Scientist: This site mixes exposed arginines and acidic residues with greasy and aromatic side chains, so a binder has both charge and shape to match. The target is a C-type lysozyme inhibitor domain-containing protein from Rhodospirillales, possibly just one domain of it.

The target sequence is: MNALEIAVFALALAGSGDPFVCQLQMNRVSCTNGYVASRNGQGNIEFDNGVEVLRLMDGTLAFSNGITTHWGSAGWVQFSNGMAVRRDRDGSFRSSNGLVCRAEGNMAAICAR

The starting design, a 70-residue minibinder, is: SNPKEQEFLLKDARGDLLQYMKGVETPEEFDALVKNEVGILKENGASKETIRAFISIAKAIKEEYFRQRQ

Modelled complex:
């Protein structure tokens, strides 16, 4: 589990283009947009609001609130709530809402324009 | 970290690779994606054995994915 991965999930859950920062501390990632996550006993990512994120065998995601992912064109991964995310070569994630999420070391991620 | 955490790290890396590889057009792009996943594994405390296992899995996926481009 890392801050960048959780930042992308938090972005999908928020549905907002507002910038935010996530920080990893003591096996928890806390984001300034209010999302907090940790790994549960099954090894899945679970947010404090009760949403669990399952990774399926084909690599797609299923959120317990009903959000799913599938492949789109040109390297975009489509979320069923209308958002899309593309991983760039430098490891950053570009979102259809204009935010770009980047790792800031191994303990933080920033999602900003 | 413990063996169960290493299993989770490996599953996460494999799943992430599978999710994002569909936009890859060249073997070089695939290699860049794998390199980024290895970096994440290292940052999260993956053992050398876990990283080797991931690289082996990624190699098999790469060979299958690009075989039809002969």
């Amino acid at each position: 589990m890392n801050a960048l991965e959780i930042a992308v999930f938090a972005l999908a859950l928020a549905g907002s283009g507002d910038p935010f920062v996530c920080q990893l501390q003591m096996n928890r990632v806390s984001c300034t947009n209010g999302y907090v996550a940790s790994r549960n006993g099954q090894g899945n990512i679970e947010f404090d609001n009760g949403v669990e994120v399952l990774r399926l065998m084909d690599g797609t995601l299923a959120f317990s609130n009903g959000i799913t992912t599938h492949w789109g064109s040109a390297g975009w991964v489509q979320f069923s709530n209308g958002m899309a995310v593309r991983r760039d070569r430098d490891g950053s994630f570009r979102s259809s809402n204009g935010l770009v999420c980047r790792a800031e070391g191994n303990m933080a991620a920033i999602c900003a324009r | 970290s413990n063996p169960k955490e290493q299993e989770f790290l490996l599953k996460d890396a494999r799943g992430d690779l599978l999710q994002y590889m569909k936009g890859v057009e060249t073997p070089e792009e695939f290699d860049a994606l794998v390199k980024n996943e290895v970096g994440i594994l290292k940052e999260n405390g993956a053992s050398k054995e876990t990283i080797r296992a991931f690289i082996s899995i990624a190699k098999a996926i790469k060979e299958e994915y690009f075989r039809q481009r002969q």

Colleague: Every structure and change in binding here is a computed prediction, with nothing measured. At the start, the binder's first helix runs past the target's Arg39, Arg55 and Val77, while its second faces the target's Arg87 and Asn2.

Scientist: The first trial is Q19M. Is it an upgrade over the starting binder?

Colleague: Yes, it's a predicted upgrade, and it's kept. In the first helix, Gln19 lies against the target's Gly59, Leu61 and Val77, with a backbone hydrogen bond to Trp71. Met19 keeps these but gives up a hydrogen bond to the target's Thr69. A flexible, nonpolar side chain probably suits that greasy patch better than an amide.

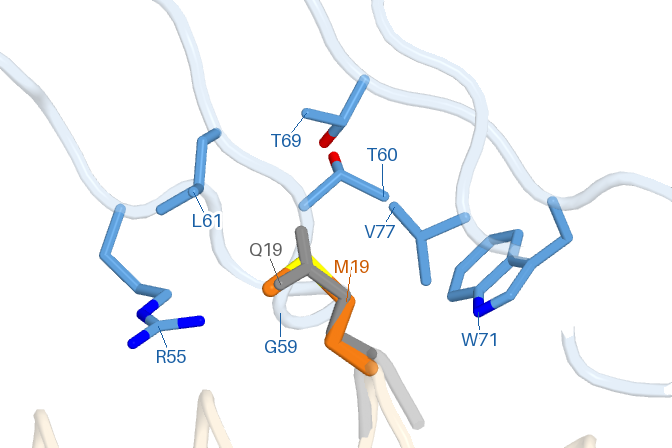
Q19M near the target's Leu61, Thr69 and Val77, with the old side chain gray, the new one orange and target residues blue. Each close-up shows one of several predicted models, with close polar atoms joined by dashes; the text follows the consensus of the predictions, so the two can differ.

Scientist: Does G15I damage binding?

Colleague: It does; predicted binding suffers badly. The binder's Gly15 makes a backbone hydrogen bond to the target's Arg55, and with isoleucine there is no reliable placement of the binder. The helix may sit too close to leave room for a side chain.

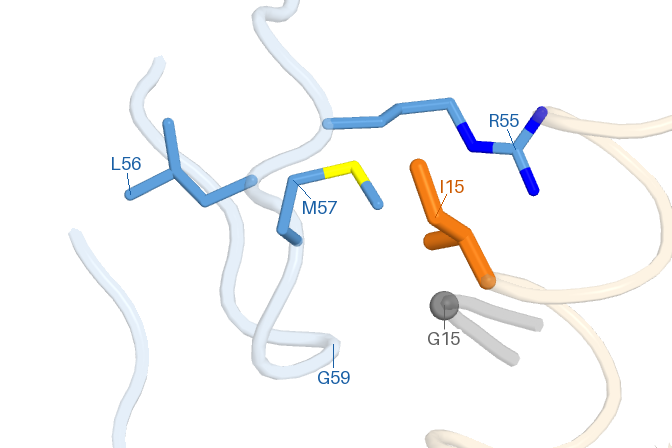
G15I beside the target's Arg55, Met57 and Gly59.

Scientist: If the best design so far acquires M19Q and N36E, which way does binding move?

Colleague: Sharply downward, the prediction says, and the docking becomes uncertain. Gln19 undoes the earlier gain. In the second helix, Asn36 only grazes the target's Arg87, Arg89, Asp90 and Gly91, and a glutamate might be repelled by that aspartate. The pairing leaves each substitution's share unclear.

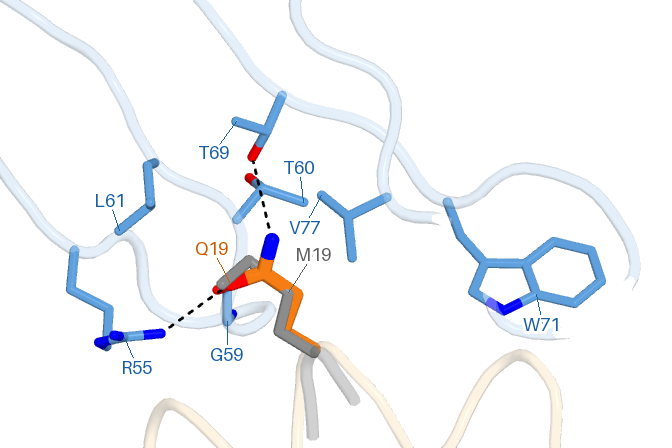
M19Q among the target's Leu61, Thr69, Trp71 and Val77.

Scientist: Is I40D an upgrade on the best design so far?

Colleague: Yes, a predicted upgrade, and it carries forward. Ile40, in the second helix, rests against the target's Asn2, whereas Asp40 forms a salt bridge with the target's Arg87. The binder's Asn36 also reaches the target's Gly91, and its Asn44 hydrogen-bonds to the backbone of the target's Asn2. An acid seems better matched to these polar surroundings.

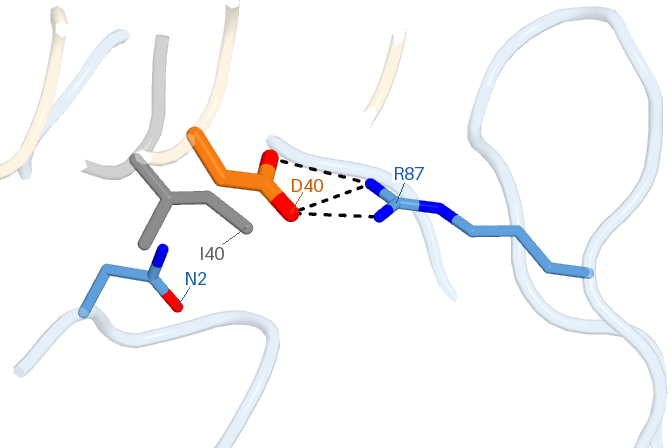
I40D with the target's Asn2 and Arg87.

Scientist: Do D16Y and K22Y together harm binding?

Colleague: They do; predicted binding falls steeply, with no dependable complex. By now the binder's Asp16 pairs with the target's Arg55, though it sits near the like-charged Glu5. The binder's Lys22, in the loop between helices, leans on the target's Trp71. Both charges give way to bulky rings, and this trial can't separate their effects.

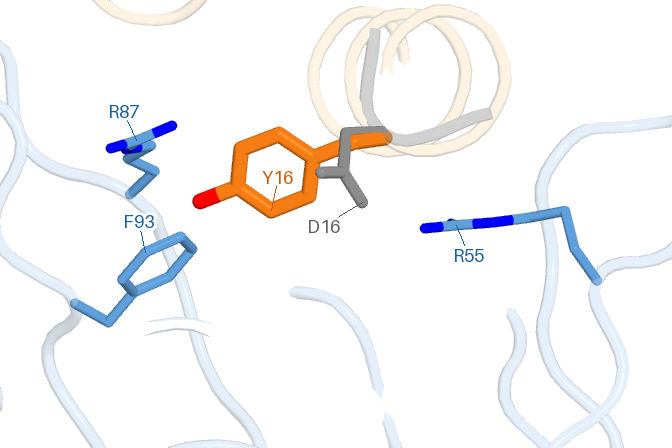
D16Y laid onto the earlier design's pose, near the target's Arg55, Arg87 and Phe93.

Scientist: Suppose we take F8W. Where does binding go?

Colleague: Upward, in the prediction, so Trp8 stays. Phe8, early in the first helix, covers the target's Arg39, Gln42 and Gly43, and the larger ring extends to Gly41. The binder's Asn44 gains a hydrogen bond to the target's Asn2. That broader coverage may outweigh two losses: the salt bridge from the binder's Glu5 to the target's Arg39, and Met19's contact with the target's Gly59.

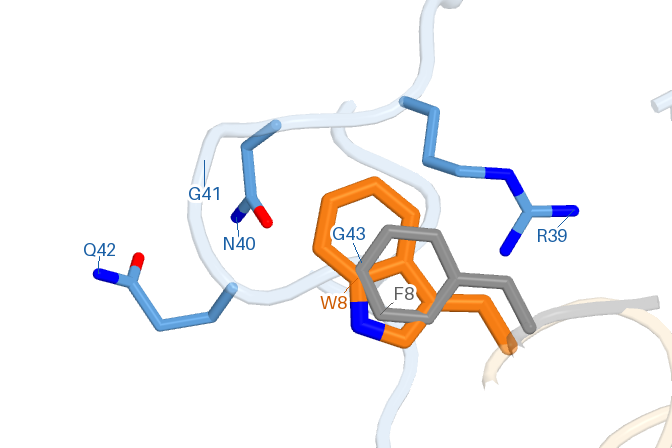
F8W against the target's Arg39, Gly41, Gln42 and Gly43.

Scientist: Would M19Y be an upgrade?

Colleague: No, it's a large predicted downgrade. The binder's Met19 fits against the target's Leu61 and Val77, while the tyrosine variant finds no convincing position. A broad, rigid ring probably can't follow the contour that a flexible chain can.

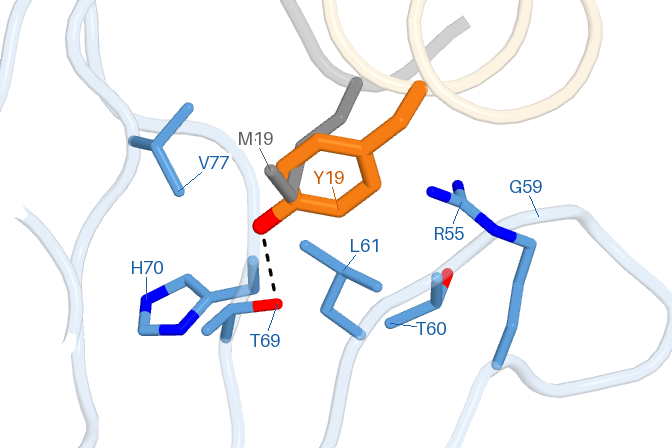
M19Y near the target's Thr69, Leu61 and Val77.

Scientist: Does K22Y alone damage binding?

Colleague: It does, severely, as modelled. The binder's Lys22 lies along the target's Trp71, and replacing it with tyrosine leaves no trustworthy arrangement. This substitution could account for the earlier pair's drop by itself, so that trial says little about position 16.

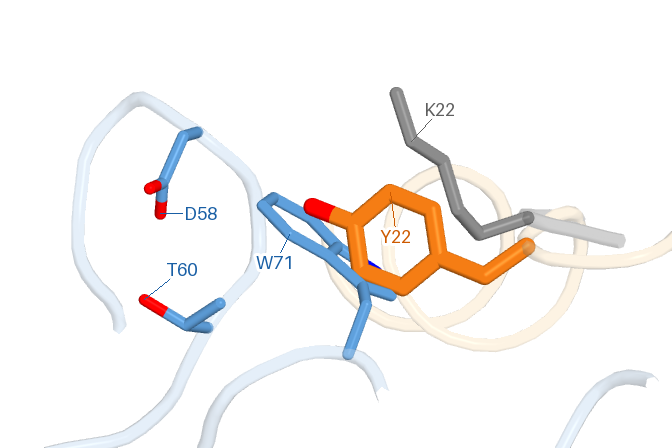
K22Y laid onto the earlier design's pose, by the target's Asp58, Thr60 and Trp71.

Scientist: With M19V, which direction would binding take?

Colleague: Far downward, by prediction. Val19 touches the target's Gly59, Thr60 and Val77, but loses methionine's contact with Leu61 and backbone bond to Trp71. Hydrogen bonds from the binder's Gly15 to the target's Arg55, and from its Asn44 to the target's Asn2, also go. Being nonpolar seems insufficient: this position appears to need length and flexibility.

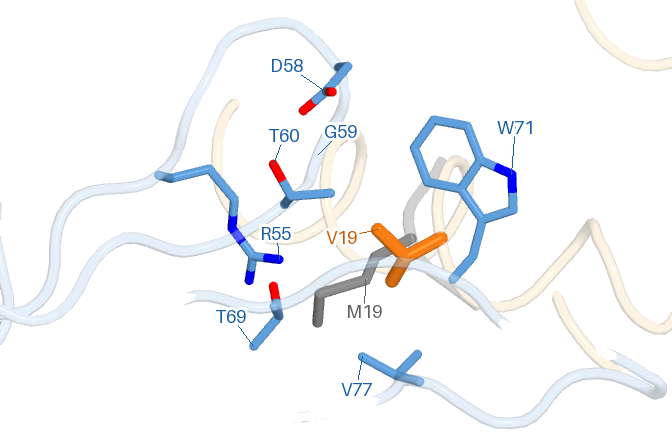
M19V with the target's Gly59, Thr60, Trp71 and Val77.

Scientist: Is G15E a step up?

Colleague: No, it's a big step down in predicted binding. Glutamate might in principle pair with the target's Arg55, which bonds to the binder's Gly15 backbone, yet no credible complex emerges. With greasy and charged replacements faring alike, lack of space is the likelier explanation.

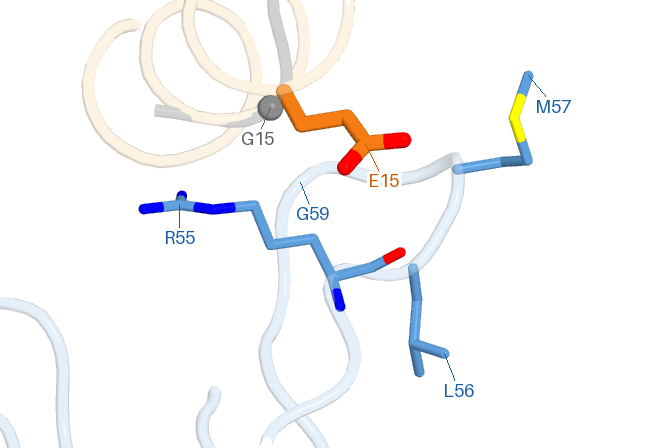
G15E beside the target's Arg55, Leu56 and Met57.

Scientist: Does N36K hurt binding?

Colleague: It doesn't; predicted binding is stable, and Asn36 stays. The asparagine touches the target's Arg87 and Gly91 and hydrogen-bonds to the backbone of Asp88 and Arg89. Lys36 merely brushes the target's Arg87, which loses its salt bridges with the binder's Glu37 and Asp40. New contacts may compensate: the binder's Glu29 pairs with the target's Arg89, and its Leu33 meets the target's Arg87.

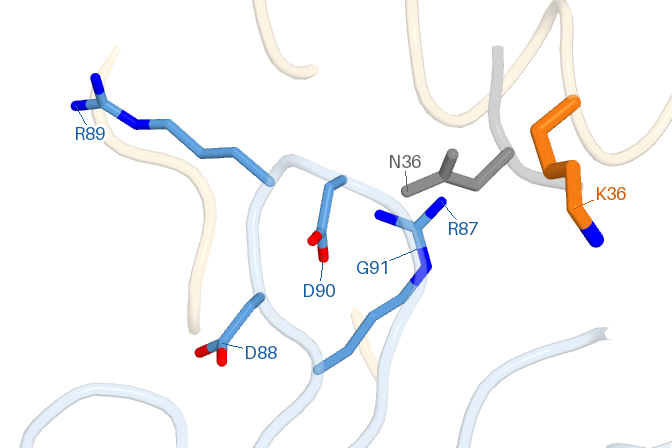
N36K by the target's Arg87, Asp88, Arg89 and Gly91.

Scientist: If the binder picks up D12W and G15L, how does binding shift?

Colleague: Steeply downward, in the prediction, with no settled binding mode. Trp12 removes the binder's salt bridge from Asp12 to the target's Arg39, along with a like-charge approach to the target's Glu5. Leu15 puts a side chain where glycine nears the target's Arg55. Earlier trials make leucine the natural suspect, but neither substitution is isolated.

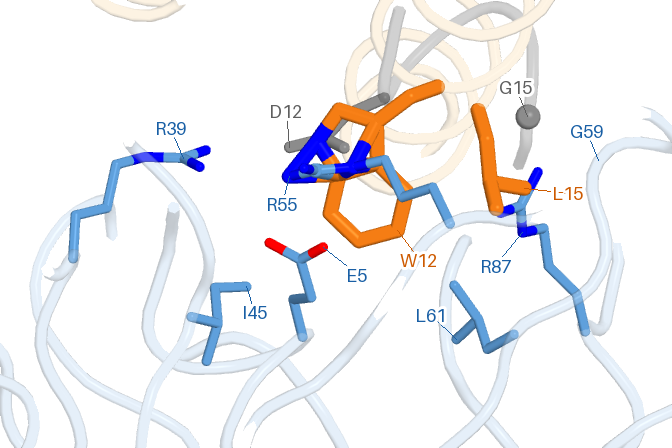
D12W and G15L near the target's Glu5, Arg39 and Arg55.

Scientist: Are N2S and K22H together an upgrade?

Colleague: Yes, they're a predicted upgrade, and both are kept. The binder's position 2 has no lasting target contact as either asparagine or serine, and its His22 rests on the target's Trp71 just as lysine does. The contacts don't explain the gain, and neither substitution can take the credit alone.

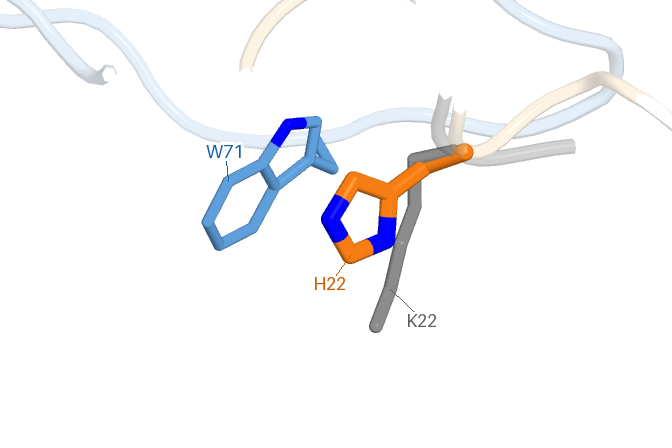
K22H against the target's Trp71.

Scientist: Does L33Y impair binding?

Colleague: It doesn't; predicted binding holds level, and Leu33 remains. In the second helix, leucine scarcely reaches the target's Arg87, whereas tyrosine lies against it and hydrogen-bonds to its backbone. The binder's His22 also gains contacts with the target's Gly75 and Trp76. But the binder's Ala32 leaves the target's Arg89 and its Asn44 leaves the target's Asn2, so the changes may cancel.

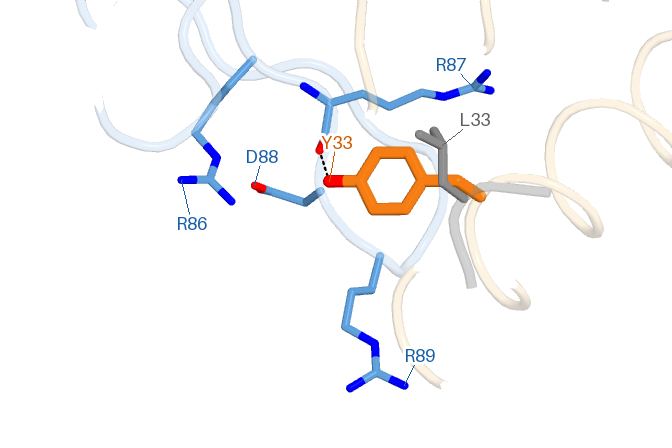
L33Y near the target's Arg86, Arg87 and Arg89.

Scientist: And where would H22F take binding?

Colleague: A long way down, as computed. The binder's His22 sits on the target's Trp71, but phenylalanine yields no reliable fit. Lysine and histidine are tolerated while tyrosine and phenylalanine aren't, which suggests this loop position prefers a polar side chain without a six-membered ring.

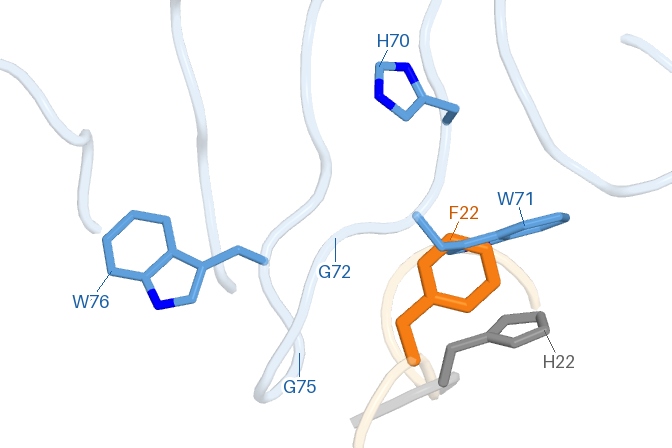
H22F laid onto the earlier design's pose, near the target's His70, Trp71 and Gly75.

Scientist: Is Y20H an improvement on the best design so far?

Colleague: No, it's a major predicted downgrade. Tyr20, in the first helix, spans the target's Val77, Arg86, Arg87 and Phe93. His20 keeps only the valine and phenylalanine, and the binder's Asn36 loses its hydrogen bond to the backbone of the target's Arg89. The smaller ring probably can't bridge the greasy patch and the arginines.

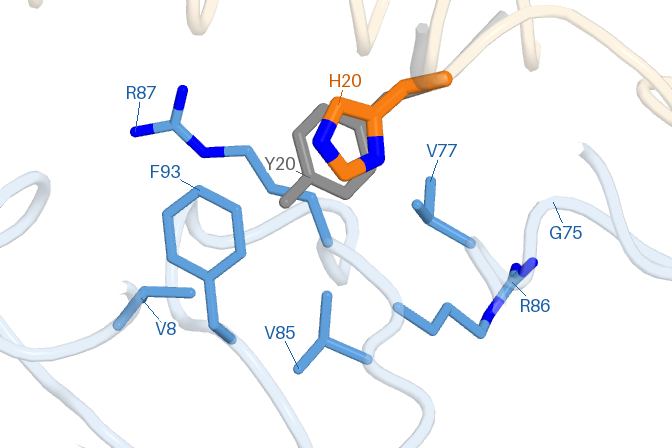
Y20H among the target's Val77, Arg86, Arg87 and Phe93.

Scientist: Does D16W damage binding?

Colleague: It doesn't; predicted binding is about the same, so Asp16 stays. Trp16 trades the salt bridge with the target's Arg55, and the repulsion from Glu5, for packing against both plus Val8, Phe9 and Phe93. The binder's Tyr20 gains a hydrogen bond to the backbone of the target's Val85, but its Trp8 slips off the target's Gly41 and Gln42. The exchange looks roughly even.

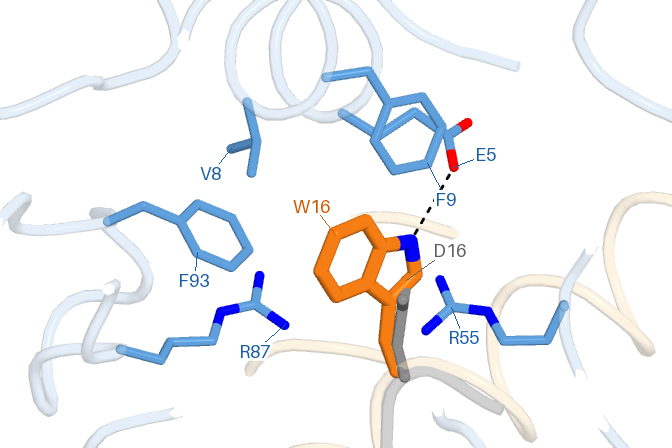
D16W with the target's Glu5, Val8, Phe9, Arg55 and Phe93.

Scientist: If the design acquires N44G, which way does binding go?

Colleague: Upward, by prediction, and it's kept. Asn44, late in the second helix, touches the target's Met1 and hydrogen-bonds to Asn2, while glycine hardly reaches either. The binder's Met19 regains the target's Gly59, and its Lys11 leaves the target's Arg55. The contacts offer no clear reason, though removing the side chain might let the binder settle differently.

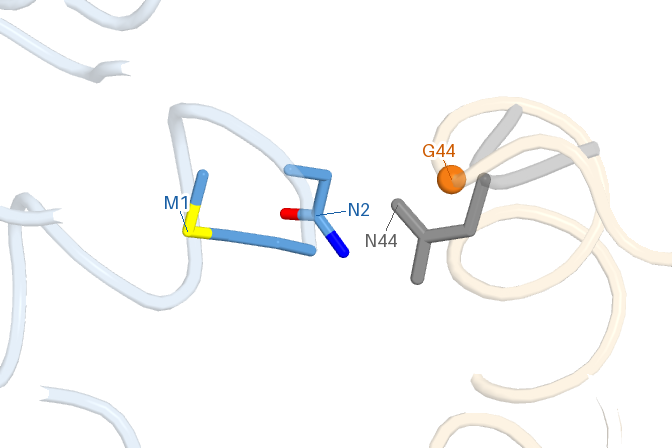
N44G beside the target's Met1 and Asn2.

Scientist: Which design is best overall?

Colleague: The one combining N2S, F8W, Q19M, K22H, I40D and N44G. It is predicted to bind far better than the start, and its modelled interface is confident.

Its sequence is: SSPKEQEWLLKDARGDLLMYMHGVETPEEFDALVKNEVGDLKEGGASKETIRAFISIAKAIKEEYFRQRQ

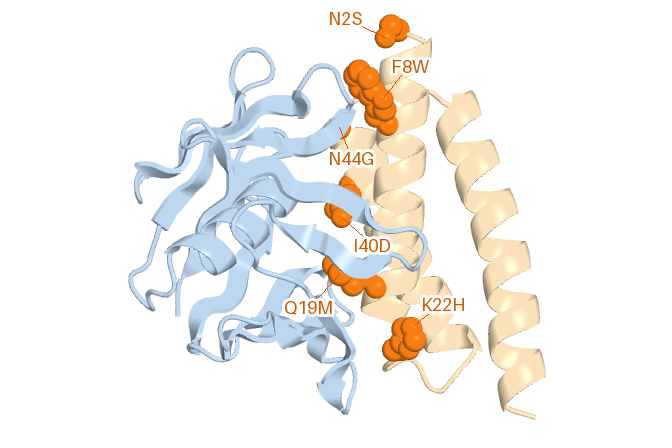
The whole final complex, with the target pale blue, the binder pale orange and side chains that differ from the start as orange spheres.

Scientist: So what does this target want from a binder?

Colleague: The predictions favor a close-fitting first helix. They want glycine at 15, by the target's Arg55; long, flexible methionine at 19, against the target's Leu61 and Val77; and tyrosine at 20, reaching the target's Phe93 and Arg87. They also favor tryptophan at 8, over the target's Arg39 and neighboring loop, and lysine or histidine at 22, on the target's Trp71.

Around that core, binder acids meet target arginines: Asp12 with Arg39, Asp16 with Arg55, and Glu37 and Asp40 with Arg87. Of these, only Asp40 is shown to improve the prediction, and tryptophan serves about as well at 16. The binder also tolerates tyrosine at 33 and lysine at 36, and glycine is favored over asparagine at 44.

The predictions argue against side chains at 15, a ring or a short branched residue at 19, a smaller ring at 20, and phenylalanine or tyrosine at 22. Glutamate at 36 is suspect too, though it appears only alongside another substitution.